We began with a nanobody that sat against a mostly helical face of its target, a DUF86 domain-containing protein from the Terrabacteria group. All three CDR loops touched that face, along with part of the framework.

Here was the target: MCAKPSERNWKMRVEDILDCIDKINRYTAGMDFDVFRADGKTIDAVIRNLEIIGEAASHIPEEIQARYPDLGWFEMRGMHNIIIHEYFGVSLAIIWHTITKDLAPLVSGLNNILRDKT

And here was the starting binder: QWQLVESGGGLVQAGGSLRLSCTASGFTISKYITGWYRQTAGNEREWVAFILPDDWIGYADSVKGRFTISRDNAKNTVYLQMNSLKPEDTAVYYCATEWKYFPGGTSWGQGTPVTVSS

Here is the predicted structure of the unmutated complex.
């Protein structure tokens, strides 16, 4: 019988996701799309954090994800792929849409998971 | 079965207009990124325009101001209105859908040819 990952191990992955969202928000604070797309350092930092979100979500066990079915696990697991659209202009627009529209709704659900004792 | 069918192509004189349609069956088109692409013989397919589920729109520089992408959710259809057509717009036009977070799973239509005569 294989040992299951410790509960602390997968909660660390949830904390990693929250940390990445916070970093993205701090790095892009006060920007609009025109400023963002001209800032190569910020673009690289945002991409890296989106990759970490996707990777962390993929390492959370399926049974844990099933306990919180309303959270966007499918979307989070896909975040490491969002940079691979064929055309760079499409990729930047998709990145900007993701960080301005899709990340904030995750924060309350992820925090609730960390507070859940069961 | 998931299918995309393009229509509306044809022969038109330079300066004229055409409206292309991309109708989805088996899935809800508004849940995906829908894009228009075009290809001439012997060349790589190039991006023309896309529309996101929340109606965010992007255009290639070569078509800005002449082409308009739109979506009719009731008809499960995405349109490309092409105005002020030039002979350089001659191509086979394809619509494609992809999931924002899993772009490698792109679904393509069979294409609709457009010929712009001088």
């Amino acid at each position: 019988m294989c040992a299951k990952p410790s509960e602390r191990n997968w909660k660390m992955r949830v904390e990693d996701i929250l940390d990445c969202i916070d970093k993205i928000n701090r790095y892009t604070a006060g920007m609009d799309f025109d400023v963002f797309r001209a800032d190569g350092k910020t673009i690289d930092a945002v991409i890296r954090n989106l990759e970490i979100i996707g990777e962390a979500a993929s390492h959370i066990p399926e049974e844990i994800q099933a306990r919180y079915p309303d959270l966007g696990w499918f979307e989070m697991r896909g975040m490491h792929n969002i940079i691979i659209h064929e055309y760079f202009g499409v990729s930047l627009a998709i990145i900007w849409h993701t960080i301005t529209k899709d990340l904030a709704p995750l924060v309350s659900g992820l925090n609730n998971i960390l507070r859940d004792k069961t | 079965q998931w299918q995309l069918v393009e229509s509306g192509g044809g022969l038109v004189q330079a300066g004229g207009s055409l409206r292309l349609s991309c109708t989805a069956s088996g899935f809800t088109i508004s849940k995906y990124i829908t894009g228009w692409y075009r290809q001439t013989a012997g060349n790589e397919r190039e991006w023309v325009a896309f529309i996101l589920p929340d109606d965010w729109i992007g255009y290639a520089d070569s078509v800005k101001g002449r082409f308009t992408i739109s979506r009719d959710n009731a008809k499960n259809t995405v349109y490309l209105q092409m105005n002020s057509l030039k002979p350089e717009d001659t191509a086979v036009y394809y619509c494609a859908t992809e999931w924002k977070y899993f772009p490698g799973g792109t679904s393509w239509g069979q294409g609709t040819p457009v010929t712009v005569s001088s």

Every structure and outcome here came from a computer prediction, with nothing measured at the bench. Residues were numbered sequentially along each chain, without an antibody scheme.

In CDR1, the binder's Ile33 rested on the target's Ile94. In CDR2, Phe50, Leu52, Asp54 and Trp56 covered a target patch made of Phe33, Val90, Ala93 and His97. CDR3 reached toward the target's Phe74 and His85, and both Lys100 and Tyr101 in that loop met the target's Asp102. Each variant was made from the running best, which at first was this design.

We started in CDR3, where the binder was altered by Y101F. Its predicted grip on the target was thereby loosened. Tyr101 had lain against the target's Glu75, Gly78 and Met79, with a backbone hydrogen bond to Asn81 and a hydrogen bond to Asp102. The variant could not be placed reliably. Since phenylalanine lacks only the hydroxyl, the bond to that carboxylate probably mattered.

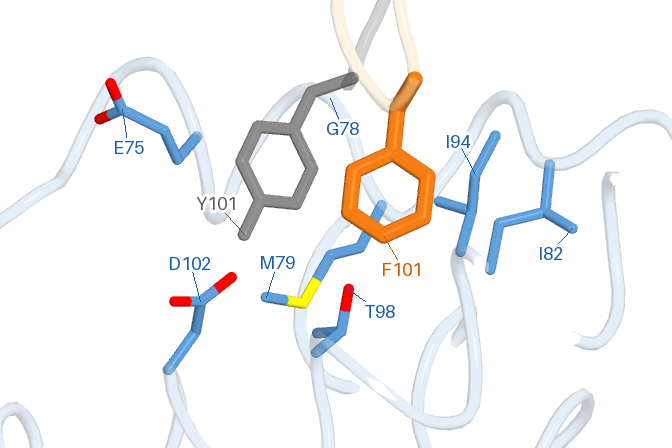
Y101F, with the old side chain in gray, the new one in orange, and target residues including Glu75, Met79 and Asp102 in blue. The close-ups each come from a single predicted structure, whose polar contacts are dashed; only those that persist from model to model count as bonds in the text.

The binder with I33H, in CDR1, was expected to bind less avidly than the running best. Ile33 had made a hydrophobic contact with the target's Ile94. No dependable arrangement emerged for the variant, but a polar imidazole was plausibly a poorer partner for that hydrocarbon.

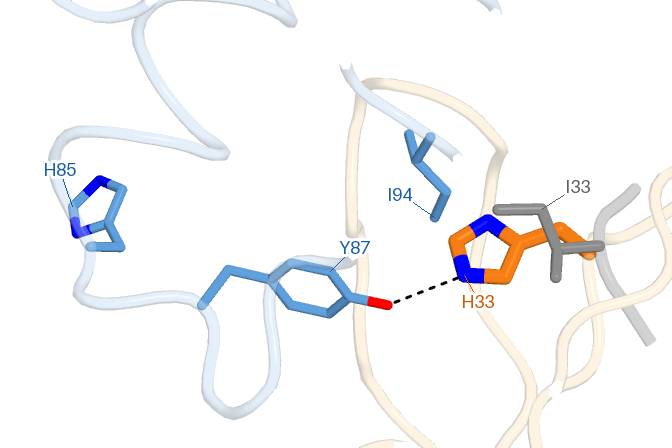
I33H beside the target's His85, Tyr87 and Ile94.

With Y101R, the modelled complex seemed more loosely bound. You might have expected arginine to suit the target's acidic Glu75 and Asp102, yet the binder found no clear seat. Positive charge apparently could not replace a ring that lay over the target's Gly78 while holding a hydroxyl in position.

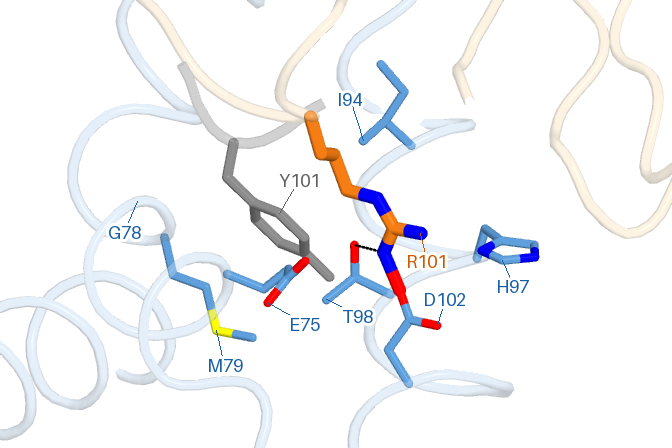
Y101R among the target's Glu75, Gly78, Met79 and Asp102.

In the model, K100I, next door in CDR3, appeared to leave the binder no better or worse at binding. Lys100 had leaned on the target's Ile94 and Thr98, hydrogen-bonded to His97 and Thr98, made a backbone bond to His85, and formed a salt bridge with Asp102. Isoleucine kept only the Ile94 contact, while the binder's Tyr101 gained a hydrogen bond to the target's Thr98. Nonpolar packing and that new bond may have covered the losses. The edit was not kept.

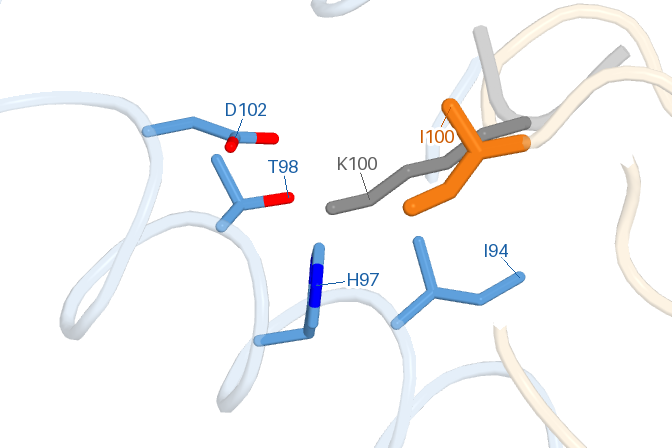
K100I with the target's Ile94, His97, Thr98 and Asp102.

The binder was next altered by Y101L, and its computed grip slackened. Its position became too uncertain to read contacts from. Leucine offered neither tyrosine's flat ring nor a donor for the target's Asp102, so hydrophobic bulk alone seemed insufficient here.

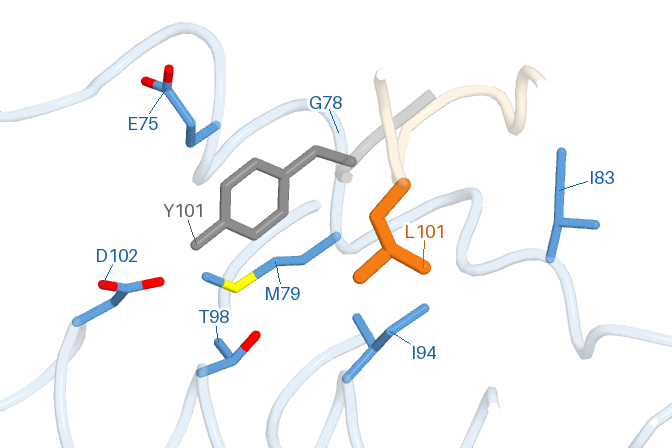
Y101L near the target's Glu75, Gly78, Met79 and Asp102.

The binder with F102R, also in CDR3, was predicted to bind about as avidly as the running best. Phe102 had rested on the target's Phe74 and Gly78, whereas arginine only grazed Asn81. Elsewhere, the binder's framework Lys64 gained a salt bridge with the target's Asp34. Either the ring contributed little or that bridge compensated, and we stayed with phenylalanine.

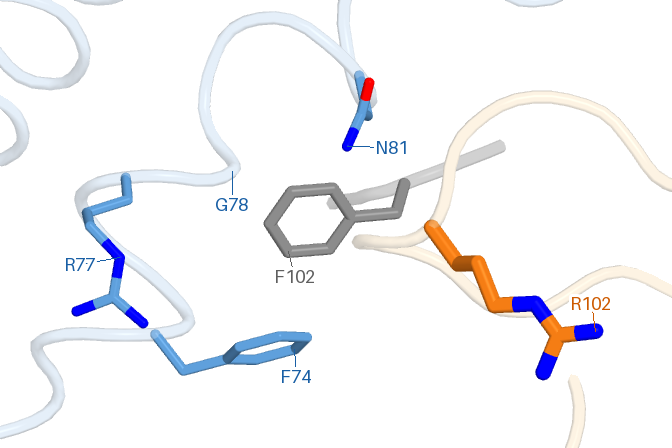
F102R alongside the target's Phe74, Arg77, Gly78 and Asn81.

With F50Y, in CDR2, the predicted complex seemed less tightly held. Phe50 had covered the target's Val90 and Ala93, whose side chains cannot hydrogen-bond. The variant gave no trustworthy structure, but an added hydroxyl could well have been crowded or left without a partner there.

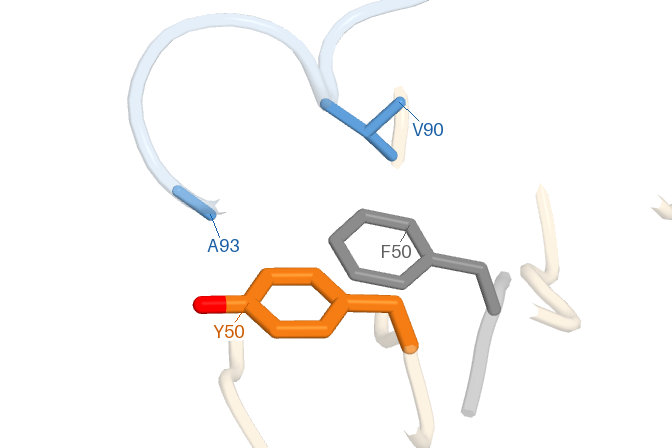
F50Y beside the target's Val90 and Ala93.

In the model, W56D appeared to leave the binder worse at binding the target. Trp56, in CDR2, had spread its indole across the target's Phe33 and Ala93. With aspartate, the binder's placement was unresolved. A short, charged side chain presumably made a poor cover for that nonpolar surface.

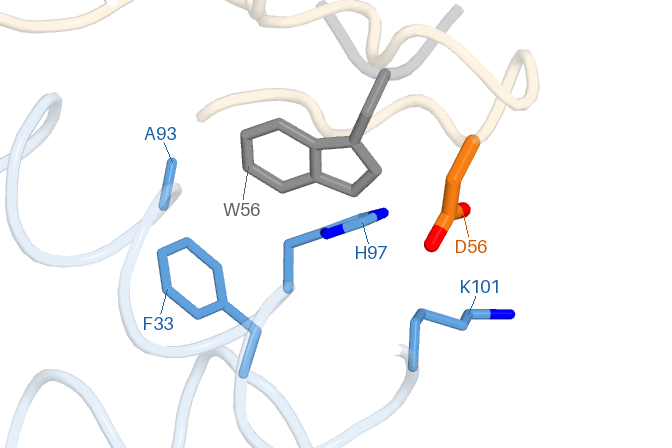
W56D with the target's Phe33, Ala93, His97 and Lys101.

Back in CDR3, the binder was altered by K100H, which weakened its predicted hold. The new contacts could not be established. Lysine and isoleucine had both laid an aliphatic chain against the target's Ile94, and histidine's rigid, polar ring may have failed to do so. Lost charge alone seemed an unlikely cause, since isoleucine had been tolerated.

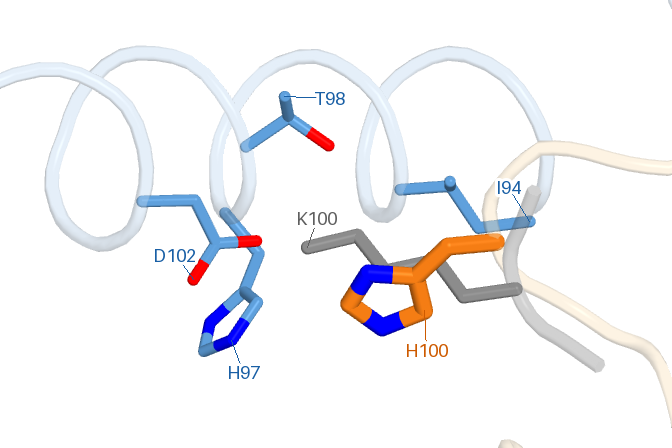
K100H near the target's Ile94, His97, Thr98 and Asp102.

The binder with L52N, in CDR2, was expected to bind less avidly than the running best. Leu52 had pressed against the target's His97. Asparagine is similar in size but polar, so the loss of nonpolar surface was a likely cause, although there was no settled structure to confirm it.

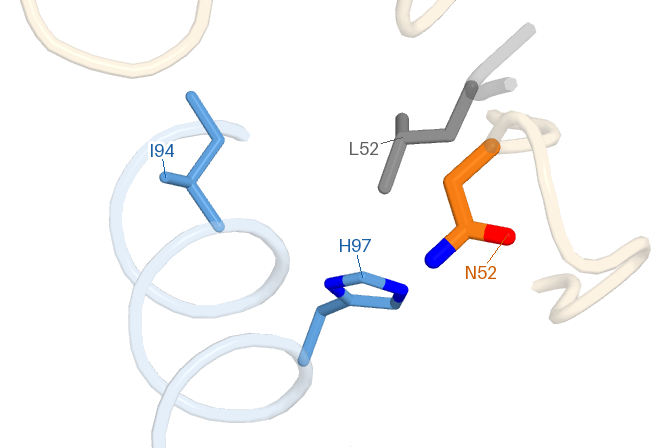
L52N beside the target's Ile94 and His97.

With I33W, the computed complex seemed more loosely bound. The compact isoleucine that had met the target's Ile94 gave way to a bulky indole, and the binder no longer docked convincingly. Taken with the histidine variant, this suggested a space better suited to a modest aliphatic side chain than to a ring.

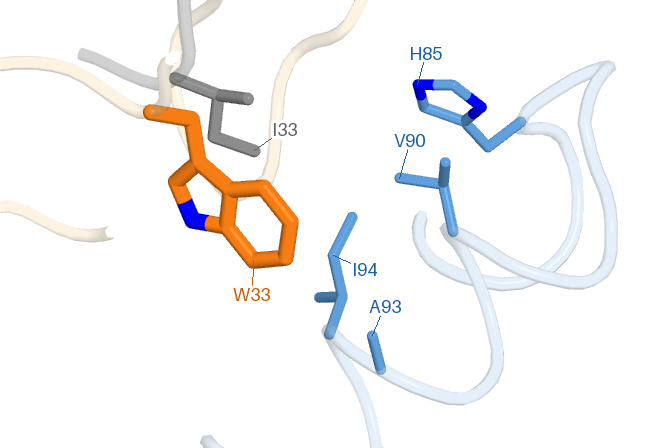
I33W among the target's His85, Val90, Ala93 and Ile94.

In the model, D54S appeared to make the binder poorer at binding. Asp54, in CDR2, had both touched and hydrogen-bonded to the target's His97. Where serine would sit remained unclear. Being shorter and uncharged, it may have been a weaker partner for the imidazole.

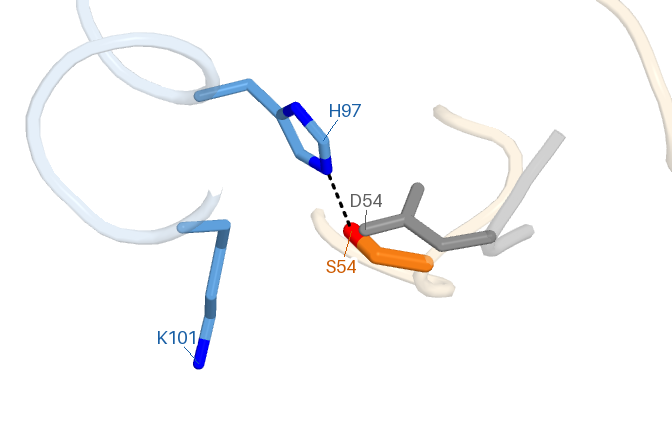
D54S with the target's His97 and Lys101.

The binder was then altered by W56K, and its predicted grip loosened. Tryptophan's contacts with the target's Phe33 and Ala93 gave way to no well-defined interface. Both charges had now fared badly here, which pointed to a need for broad nonpolar surface.

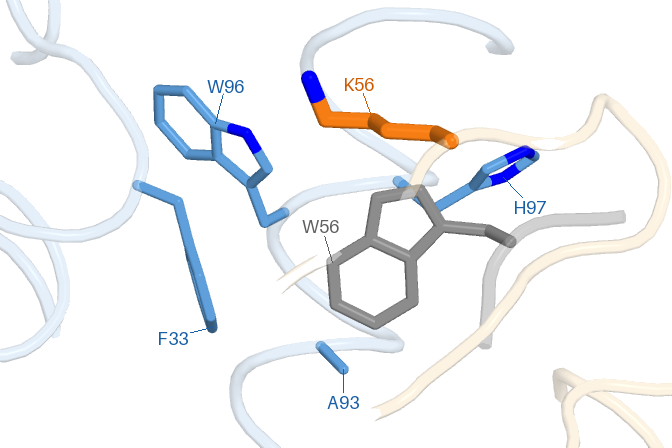
W56K near the target's Phe33, Ala93, Trp96 and His97.

The binder with L52Y was predicted to bind less avidly than the running best. Where leucine had met the target's His97, tyrosine brought both a larger ring and a hydroxyl. With no reliable geometry, this variant alone could not tell us which was the trouble.

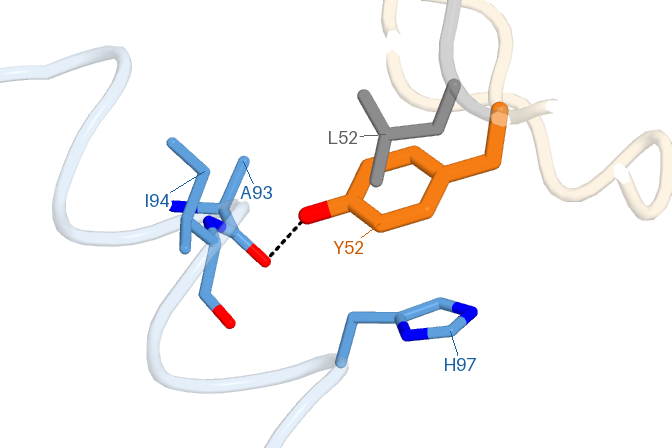
L52Y beside the target's Ala93, Ile94 and His97.

With L52F, the modelled complex seemed far more tightly bound. Phenylalanine kept leucine's contact with the target's His97 and also reached Ala93 and Ile94, a helical turn away. The gain came even though the binder's Glu98 lost its hold on the target's His85, and the binder's Pro103 left the target's Ile84.

The ring seemed to fill a nonpolar patch that leucine had only partly covered. That also made tyrosine easier to understand: its hydroxyl, more than its ring, had probably been the problem. L52F was carried forward as the running best.

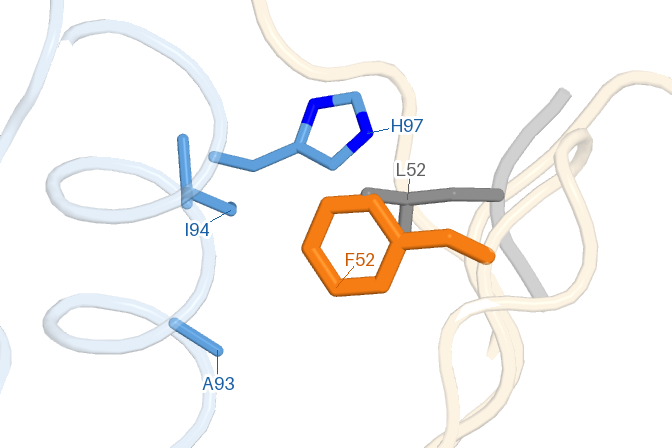
L52F beside the target's Ala93, Ile94 and His97.

On that background, W99L in CDR3 appeared to leave the modelled binder better at binding. Trp99 had touched the target's Phe74, while leucine made no lasting contact with the target, so the contacts did not explain the gain. Perhaps the smaller side chain let the loop settle more comfortably. The running best now carried both L52F and W99L.

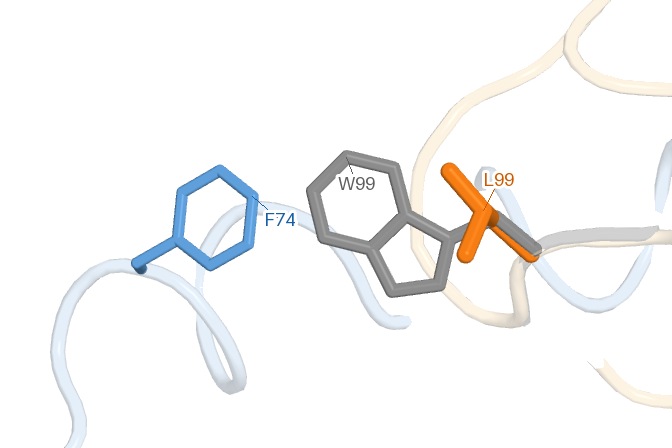
W99L with the target's Phe74.

This binder was altered by W56M, and its predicted grip was greatly loosened. In the running best, Trp56 spanned the target's Phe33, Ala93, Trp96 and His97. Methionine held only Trp96 and His97, and the binder's Phe50 also came away from the target's Val90. A slender, flexible chain, though hydrophobic, apparently could not stand in for the broad indole.

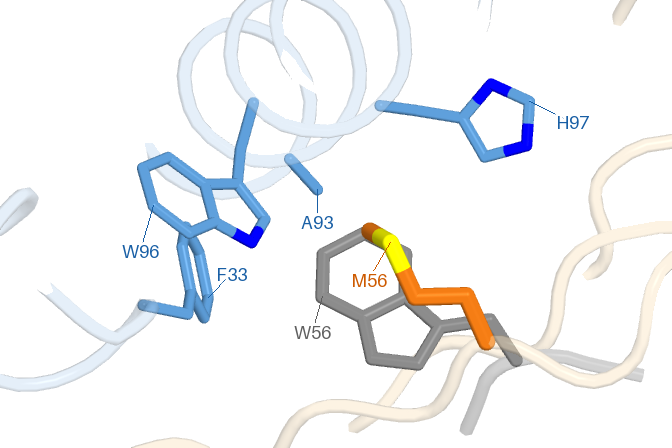
W56M among the target's Phe33, Ala93, Trp96 and His97.

The binder with K100N was expected to bind far less avidly than the running best. Lys100 had by now lain along the target's Ile82, Ile94, His97 and Thr98, hydrogen-bonding to His97 and Thr98 and pairing with Asp102. Asparagine sustained none of this.

The changes spread, too. The binder's Phe50, Asp54 and Tyr101 lost packing against the target's Val90, His97 and Glu75, respectively, although the binder's Glu98 picked up the target's Val90 and Tyr101 picked up the target's Ile94. Asparagine was probably too short for lysine's polar bonds and too polar to pack as isoleucine had.

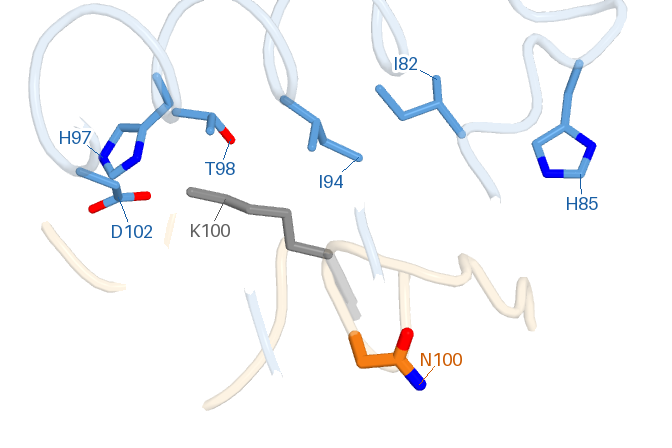
K100N with the target's Ile82, Ile94, His97, Thr98 and Asp102.

With W56D, this time on top of L52F and W99L, the computed complex seemed far more loosely bound. Of tryptophan's target partners, aspartate retained only His97. The binder's Phe50 and Pro103 lost the target's Phe33 and Asn81, respectively. The binder's Tyr101 gained packing and a hydrogen bond with the target's Thr98, and its Phe102 reached the target's Gly78, but these apparently could not make up for the missing indole.

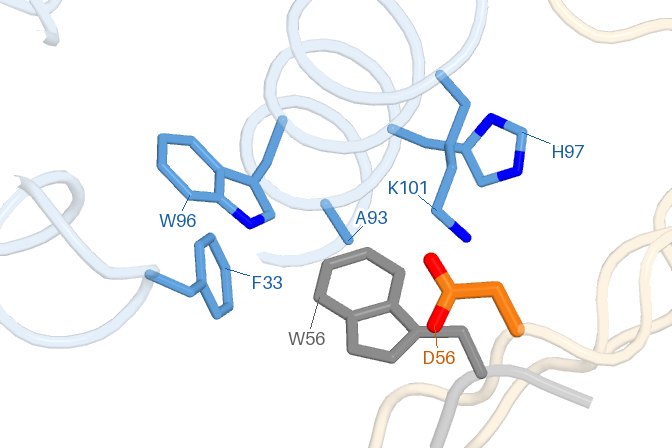
W56D near the target's Phe33, Ala93, Trp96, His97 and Lys101.

So the best design overall carried L52F and W99L. It was predicted to bind far better than the start, with moderate confidence in the modelled interface.

Its sequence was: QWQLVESGGGLVQAGGSLRLSCTASGFTISKYITGWYRQTAGNEREWVAFIFPDDWIGYADSVKGRFTISRDNAKNTVYLQMNSLKPEDTAVYYCATELKYFPGGTSWGQGTPVTVSS

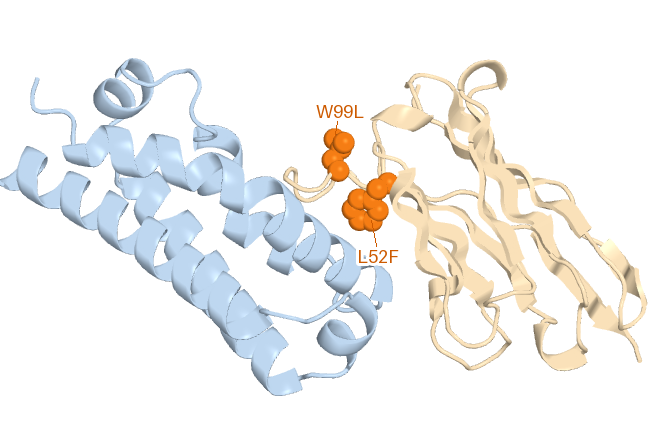
The whole final complex, with the target in pale blue, the binder in pale orange, and the L52F and W99L side chains as orange spheres.

What, then, did this target want from a binder? The predictions favored an aromatic CDR2 face over the target's Phe33 and its helix from Val90 to His97. On the binder, that meant phenylalanine at 50 and 52 and tryptophan at 56, supported by Asp54 bonding to the target's His97 and a compact Ile33 against the target's Ile94.

In CDR3, they favored Tyr101, with both its ring and a hydroxyl for the target's Asp102. Binder position 100 seemed to need aliphatic surface against the target's Ile94, supplied by lysine or, in the starting design, about equally by isoleucine. Leucine was preferred to tryptophan at binder position 99, while position 102 tolerated arginine. The framework's Asp61 and Lys64 formed salt bridges with the target's Arg37 and Asp34, though no variant tested them directly.

As for what to avoid on the binder, the predictions went against hydroxyls on the rings at 50 and 52, a small polar residue at 52 or 100, histidine at 100, rings at 33, serine at 54, and every replacement tried for Trp56 or Tyr101. They favored close-fitting nonpolar surface, with polar groups placed where the target offered them a partner.